# Reading a nanobody interface, mutation by mutation

The starting design is a nanobody that rests its CDR2 loop against a helix of its target and reaches with CDR3 into a largely hydrophobic patch alongside. That target is a polyhydroxyalkanoic acid system protein from Pseudomonadota. All structures and binding effects here are computed predictions rather than laboratory measurements.

Target sequence: MATIPFDVPHSLGRDEARARIQAGLPKLAEHIPGGGTVSDHWTGTDALTLTIIAMGQSVEAKMDIEDTRIAGTVKVPMMLSMMSGPIADFVKTSAEKMLAKPAA

Starting nanobody: EVQLVESGGGLVQPGGSLRLSCAASGFLSDKYLLSWVRQAPGKGLEWVSYILEKMGLFNYADSVKGRFTISRDNSKNTLYLQMNSLRAEDTASYYCARMPLFGFKPGVWGQGTLVTVSS

Predicted complex (target, then binder):
Amino acid sequence: MATIPFDVPHSLGRDEARARIQAGLPKLAEHIPGGGTVSDHWTGTDALTLTIIAMGQSVEAKMDIEDTRIAGTVKVPMMLSMMSGPIADFVKTSAEKMLAKPAA
Amino acid sequence: EVQLVESGGGLVQPGGSLRLSCAASGFLSDKYLLSWVRQAPGKGLEWVSYILEKMGLFNYADSVKGRFTISRDNSKNTLYLQMNSLRAEDTASYYCARMPLFGFKPGVWGQGTLVTVSS
């Protein structure tokens, strides 16, 4: 397993950031290059674990939602190690885009 | 079915530039990773650059950052790699690929184009 940290700064406060992430989760799978599914698990009020499943492989992303950032990690199986950069970038950018869109 | 054909490789001196093209002959969705991958003689595959245009996501290997630029022209269904300040270490076969996020198979790959950087 390769573990890649990422950090997404924001100025929303954790309650608004959490609301935006929660509102964006149902659409995440639609953006997976080549398709896939997403399972989300809130392990605490502001702690989220995502499991992204495609092609018989799974990738785990953990996010801690803080007042001024989301601190996260992506765990990539060694079989996917060449793709670890794009996978981590996809997760980070997905979080950035969710935070940019009001939960309304 | 998508087919990818690379062109623009050749012999170039260190410090020179080349632009690689990857022409697609089928559906080239903005929902796939479009990538350049290279293989130096006797070495494994090295991922050079990718674009996921729908998300505005572009990135490069550290070894080529600041020297190479990936781009796409949707009107010509073509992916490009602009390579500047070429070094001997950039000598490789360069492949264009359309890939899912999770690995190379069932990705679509071109045949490759050889770039040789030599005096």

Residues are numbered sequentially along each chain, not by an antibody scheme. Each variant is built on, and compared with, the best design so far, called the parent.

## L101K

The binder's Leu101, in CDR3, packs against target Ile32, Pro33, Pro86, Ile87 and Phe90, and shares a backbone hydrogen bond with Pro33. Does predicted binding get better or worse with L101K?

Much worse, with no reliable pose. Burying a charge among these nonpolar side chains is probably too costly.

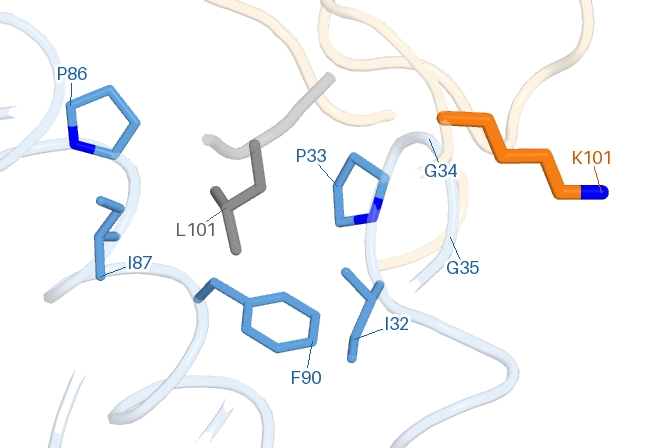
L101K laid onto the parent's pose near target Ile32, Pro33, Ile87 and Phe90, with the old side chain gray, the new one orange and target residues blue. In every panel, a dashed line is a polar contact in that particular model; some don't hold up in repeat predictions, and the text doesn't count them.

## M99G/F102Y

In CDR3, Met99 touches target Met83, while Phe102 nestles among target Ile52, Ile53, Ala54, Gln57, Val59, Leu80 and Ile87. Does M99G/F102Y compromise predicted binding?

Yes, severely, and no convincing complex emerges. Glycine gives up packing and tyrosine brings a hydroxyl to an oily pocket; either could be responsible.

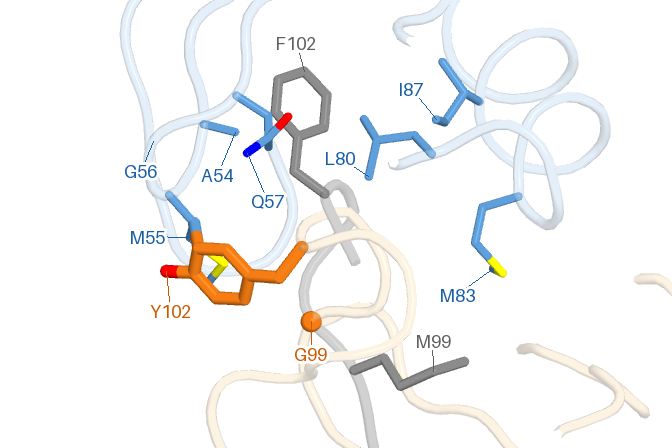
M99G/F102Y with target Ala54, Gln57, Leu80, Met83 and Ile87.

## Y32N/G56D

Tyr32 in CDR1 leans on target Gly34, and Gly56 in CDR2 has no steady partner. Is Y32N/G56D predicted to improve binding, or is it a liability?

It improves binding and becomes the parent. Neither new residue touches the target consistently, so the contacts do not explain the gain, and neither mutation can claim it alone.

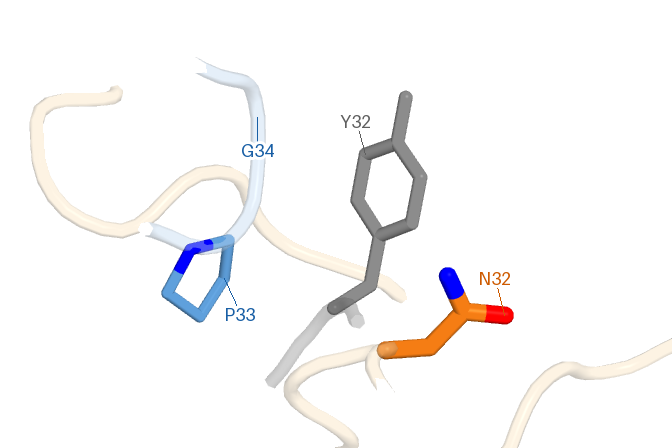
Y32N near target Pro33 and Gly34.

## L52G

The binder's Leu52, in CDR2, rests on target Pro33. Suppose we swap in L52G: would that be an upgrade in the model?

No, a steep downgrade, leaving the pose uncertain. Removing the side chain probably uncovers the proline ring and loosens CDR2.

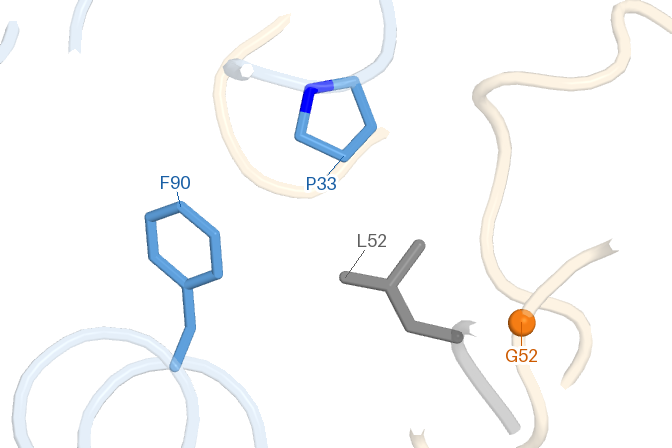
L52G beside target Pro33 and Phe90.

## M55I

The binder's Met55, in CDR2, lies along target helix residues Phe90, Thr93, Ser94 and Lys97. How does M55I alter the predicted interaction?

It enhances it, and the mutation is kept. Ile55 packs on target His31, Phe90 and Thr93. Elsewhere, binder Asp56 gains a salt bridge to target Lys97, Tyr50 a hydrogen bond to the backbone of target Gly85, and Phe102 a contact with target Ser58. The shorter, branched side chain may let the whole binder settle more snugly.

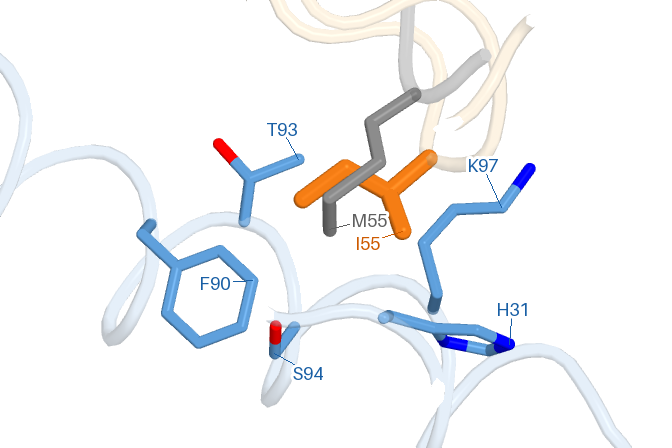
M55I among target His31, Phe90, Thr93, Ser94 and Lys97.

## P100G

Pro100 in CDR3 packs against the target's Met55. Up, down or flat: where does P100G send predicted binding?

Down. Gly100 only grazes target Pro33, Gly34 and Met83. Proline probably contributes both packing and a stiff backbone that positions its neighbors in the loop.

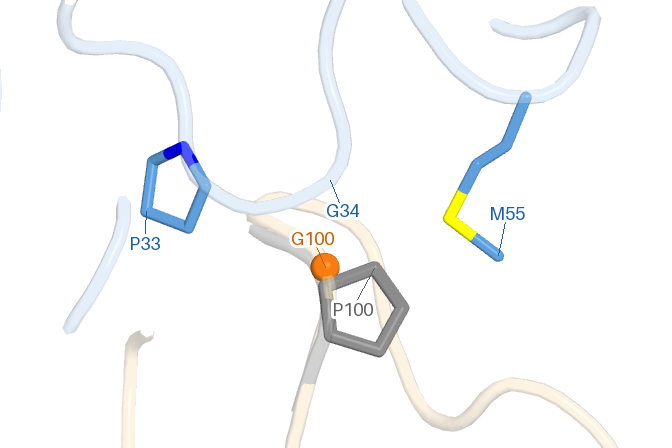
P100G with target Pro33, Gly34 and Met55.

## L101M

In this parent, binder Leu101 contacts target Ile32, Pro33, Ile87 and Phe90. Should we expect better or worse binding from L101M?

Far worse. Met101 keeps the backbone bond to Pro33 but trades Ile32 for Pro86. Binder Phe102 shifts toward target Ile32, away from Ile53 and Gln57, and Tyr50 loses its bond to target Gly85. Hydrophobicity alone seems insufficient; the site appears to need leucine's shape.

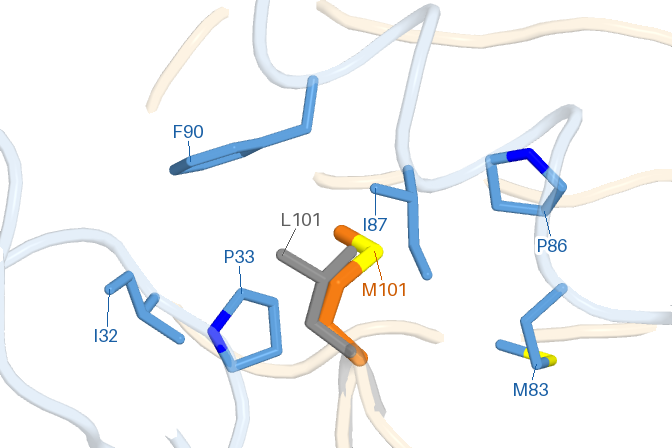
L101M among target Ile32, Pro33, Pro86, Ile87 and Phe90.

## F102W

Binder Phe102 occupies the pocket formed by target strand residues, including Ile52 to Ala54 and Gln57 to Val59, with Leu80 and Ile87. Does F102W compromise binding in the model?

Yes, it does. Trp102 reaches target Ile32 and hydrogen-bonds to the Gly35 backbone, but leaves Ile53, Gln57 and Ser58, while binder Pro100 loses target Met55. The larger ring is probably too bulky to sit as before.

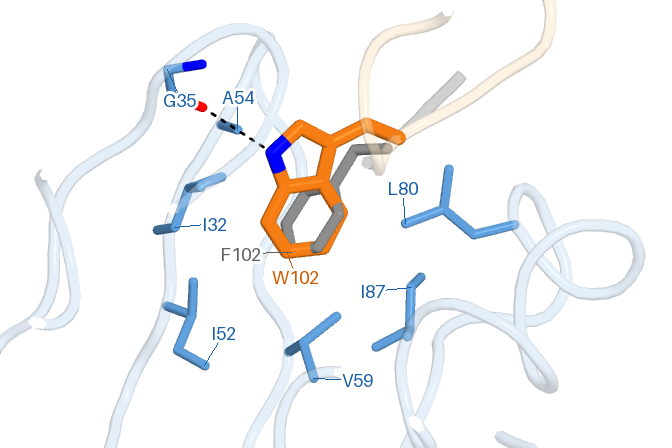
F102W with target Ile32, Gly35, Ile52, Ala54, Val59, Leu80 and Ile87.

## K54S

Lys54 in CDR2 packs against target His31. Is K54S a predicted improvement or a liability?

An improvement, and it is carried forward. Ser54 hydrogen-bonds to His31. A short polar side chain can plausibly make this specific contact without the cost of ordering a long, flexible lysine.

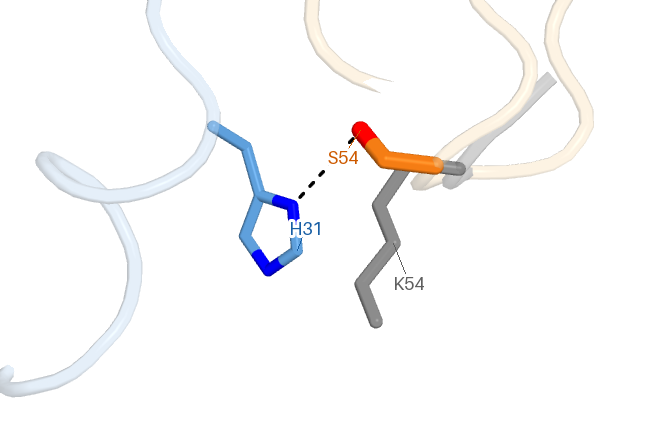
K54S beside target His31.

## G103S/F104Y

In CDR3, Gly103 brushes target Met83, and Phe104 packs on target Met82 and Met83. Would swapping in G103S/F104Y upgrade predicted binding?

No, it is a downgrade. Ser103 only skims target Leu80 and Met83, and Tyr104 moves to target Met79. Binder Tyr50, Pro100 and Leu101 lose their holds on target Gly85, Met55 and Ile32, respectively. The loop seems displaced, though either mutation might be the cause.

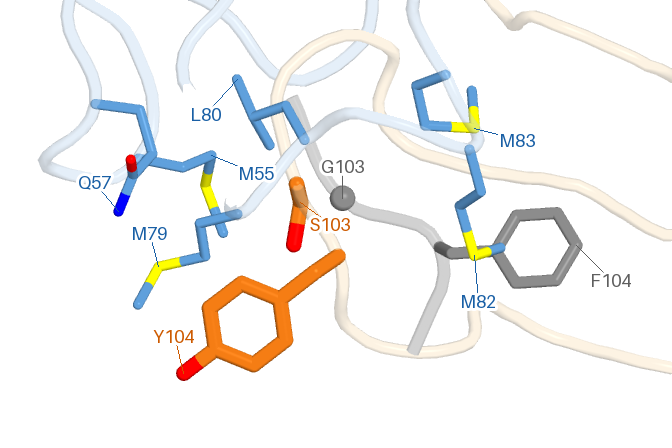
G103S/F104Y near target Met79, Leu80, Met82 and Met83.

## L57E/F102Y

Leu57 in CDR2 lies against target Asp89 and Thr93, and binder Phe102 fills its hydrophobic pocket. How does L57E/F102Y change the modelled interaction?

It diminishes it greatly, and no dependable pose remains. Glutamate may be repelled by Asp89, and tyrosine's hydroxyl may suit the pocket poorly. Both variants containing F102Y fare badly, but neither tests it alone.

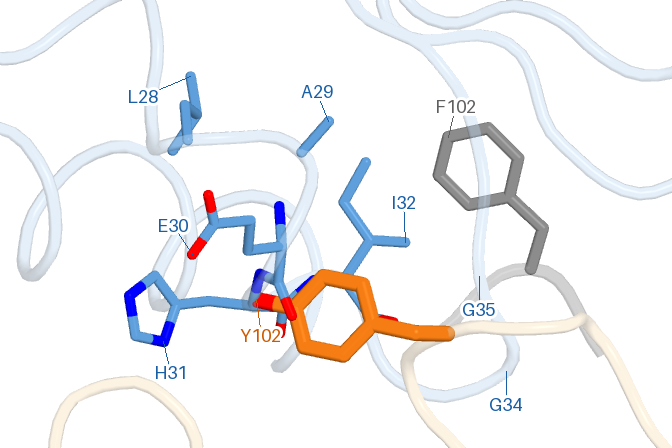
F102Y laid onto the parent's pose, with target His31, Ile32, Gly34 and Gly35.

## D56S/L101F

Binder Asp56 pairs with target Lys97, while Leu101 packs around target Pro33 and bonds to its backbone. Is predicted binding up, down or flat with D56S/L101F?

Sharply down. Ser56 hardly reaches Lys97, and Phe101 keeps leucine's packing partners but loses the backbone bond. Binder Leu57 gains target Phe90, but Tyr50 lets go of target Gly85 and Phe102 of target Ser58. The missing salt bridge, the bulkier ring or both may be to blame.

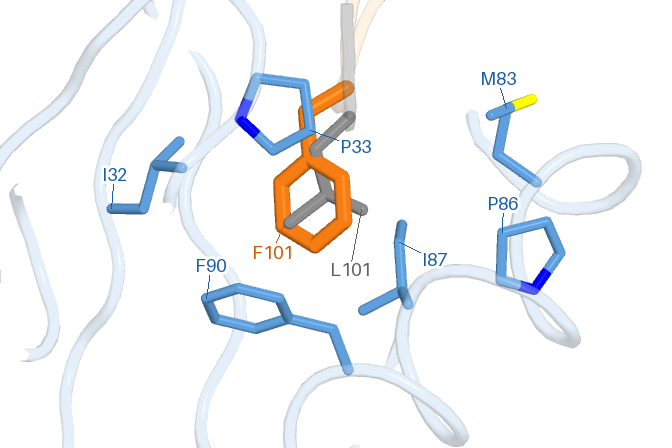
L101F among target Ile32, Pro33, Ile87 and Phe90.

## Y50I

Tyr50 in CDR2 packs on target Pro86 and Asp89, and hydrogen-bonds to Asp89 and the Gly85 backbone. Does Y50I make predicted binding better or worse?

Much worse. Ile50 retains only Pro86. Binder Asn59 now packs on target Asp89, but Leu101 loses target Ile32 and Phe102 loses target Ser58. Isoleucine has neither tyrosine's reach nor its hydroxyl, which probably anchor the binder to this helix.

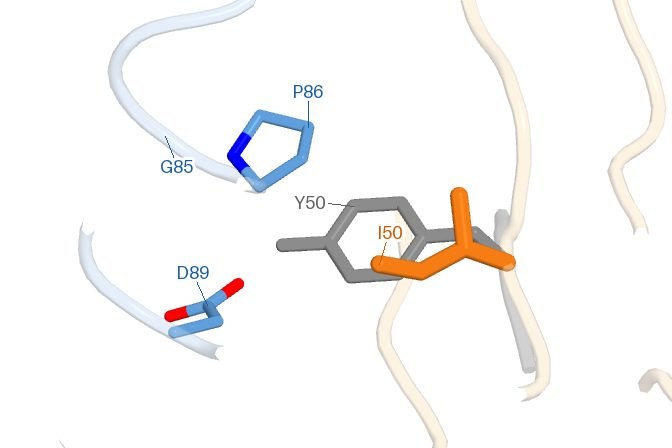
Y50I with target Gly85, Pro86 and Asp89.

## I55R

The binder's Ile55 sits against target His31, Phe90 and Thr93. Is I55R expected to compromise binding?

Yes, badly; the binder finds no trustworthy pose. A long, charged arginine probably fits poorly where a compact nonpolar residue does well, and nearby target Lys97 may repel it.

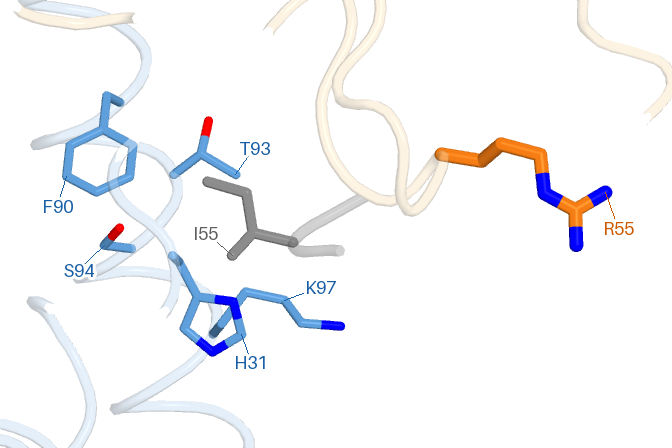
I55R laid onto the parent's pose near target His31, Phe90, Thr93 and Lys97.

## G103M

Binder Gly103 makes only glancing contact with target Met83. In the model, does G103M improve binding, or is it a liability?

It is a liability. Met103 packs on target Met55, but binder Pro106 loses that same partner, and the Tyr50 bond to target Gly85 and Phe102 contact with target Ser58 disappear. The loop may need glycine's small size or backbone freedom here, which would also fit the serine-containing variant.

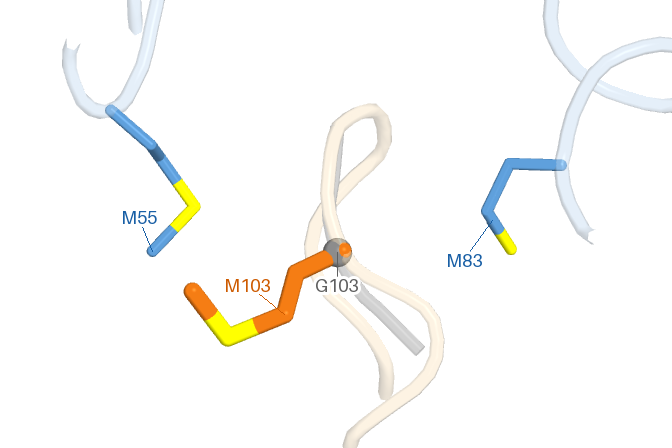
G103M with target Met55 and Met83.

## N59A

Asn59 in CDR2 hydrogen-bonds to target Asp89. Suppose we introduce N59A: is that a predicted upgrade?

Yes, an upgrade, and it becomes the parent. Ala59 scarcely touches Asp89, while the binder's framework Trp47 gains a hydrogen bond to the backbone of target Met82. The smaller residue may let the framework approach, and the lost bond may be worth little when binder Tyr50 already engages Asp89.

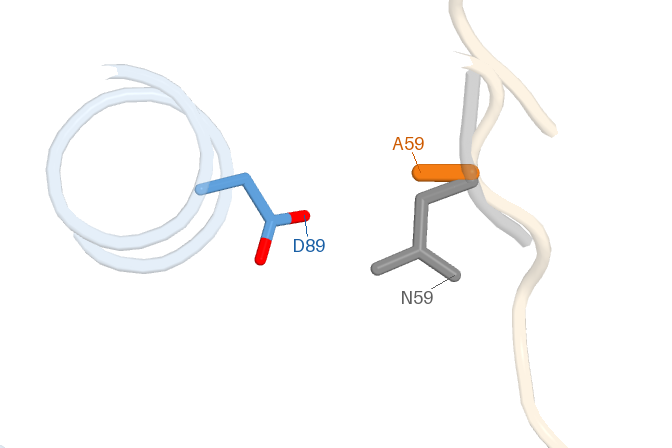
N59A beside target Asp89.

## F102L

Binder Phe102 still packs against the target's strands, Leu80 and Ile87. How does F102L alter the computed interaction?

It leaves it about the same, so the parent keeps phenylalanine. Leu102 retains every partner except target Ser58. The pocket seems to want a nonpolar group of moderate size, aromatic or not.

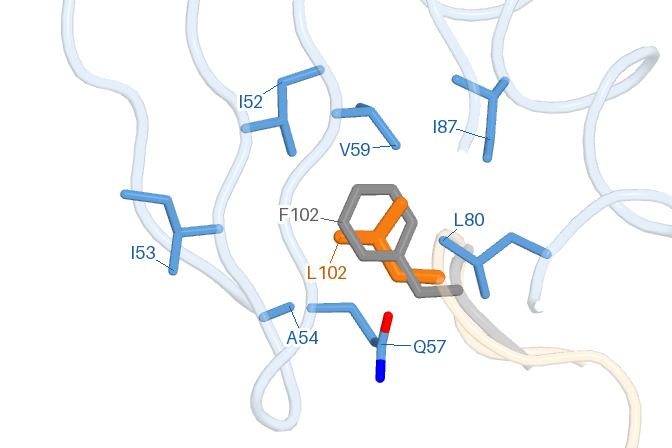
F102L among target Ile52, Ile53, Ala54, Gln57, Val59, Leu80 and Ile87.

## F104H

Binder Phe104 lies on target Met82 and Met83. Does F104H move predicted binding up, down or not at all?

Far down. His104 shifts to target Met79, as tyrosine does. Binder Leu101, Phe102 and Pro106 lose target Ile32, Ser58 and Met55, respectively. The methionine pair probably prefers a wholly nonpolar ring, whose packing may steady the rest of CDR3.

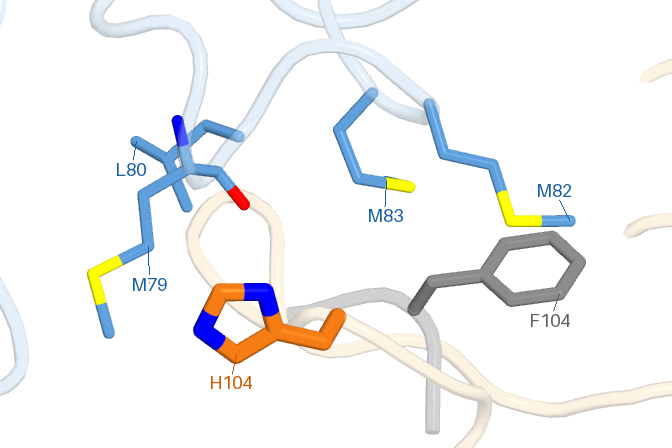
F104H near target Met79, Leu80, Met82 and Met83.

## L57I

The binder's Leu57 packs on target Asp89 and Thr93. Is binding predicted to get better or worse with L57I?

Far worse. Ile57 keeps Thr93 but exchanges Asp89 for Phe90, and binder Phe102 loses target Ser58. Branching nearer the backbone may disturb how CDR2 sits, though these modest contact changes do not explain so large a drop.

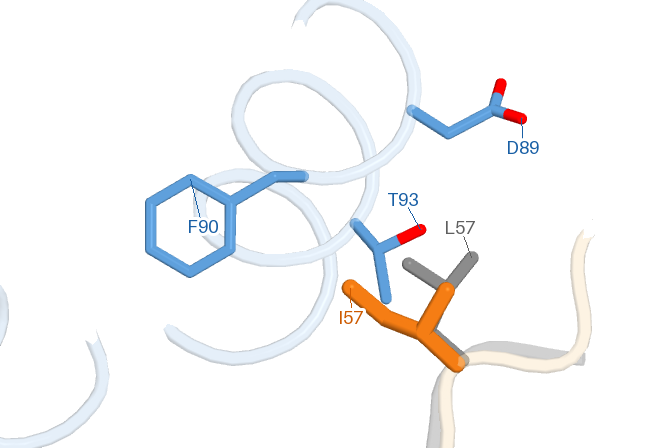
L57I with target Asp89, Phe90 and Thr93.

## The resulting design

The best design carries Y32N/K54S/M55I/G56D/N59A. It has a confidently modelled interface and is predicted to bind far better than the starting nanobody.

Final nanobody: EVQLVESGGGLVQPGGSLRLSCAASGFLSDKNLLSWVRQAPGKGLEWVSYILESIDLFAYADSVKGRFTISRDNSKNTLYLQMNSLRAEDTASYYCARMPLFGFKPGVWGQGTLVTVSS

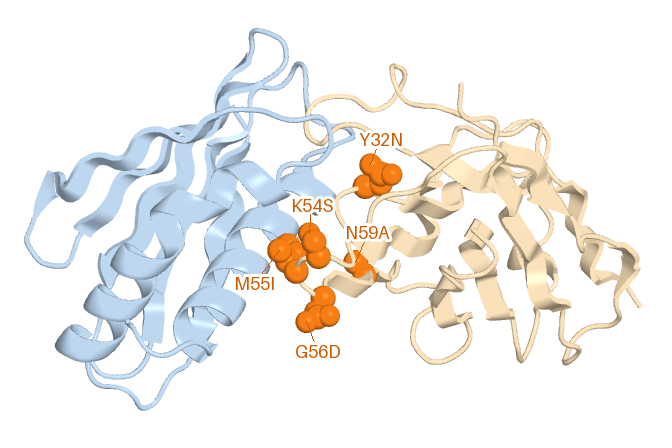
The final complex, with the target pale blue, the binder pale orange and the side chains that differ from the start as orange spheres.

## What this target wants from a binder

In CDR3, the predictions favor a closely fitted hydrophobic loop. That means leucine at 101, packed against target Ile32, Pro33, Ile87 and Phe90 and bonded to the Pro33 backbone; phenylalanine or leucine at 102, in the pocket beside the target's strands; and phenylalanine at 104, on target Met82 and Met83. Binder Pro100 and Gly103 appear to maintain the loop's shape.

In CDR2, they favor Tyr50 bonding to target Gly85 and Asp89, Leu52 covering target Pro33, and Ile55 and Leu57 against the target helix. Short side chains suit the remaining positions: serine at 54 for target His31 and alanine at 59. Aspartate at 56 pairs with target Lys97, although its effect is never isolated.

The predictions argue against positive charge at binder positions 55 and 101, tryptophan at 102, a bulky residue at 103, a polar ring at 104, and glycine at 52 or 100. Even conservative hydrophobic swaps at 57 and 101 are costly in the model, so a side chain needs to match the shape of its site as well as the chemistry.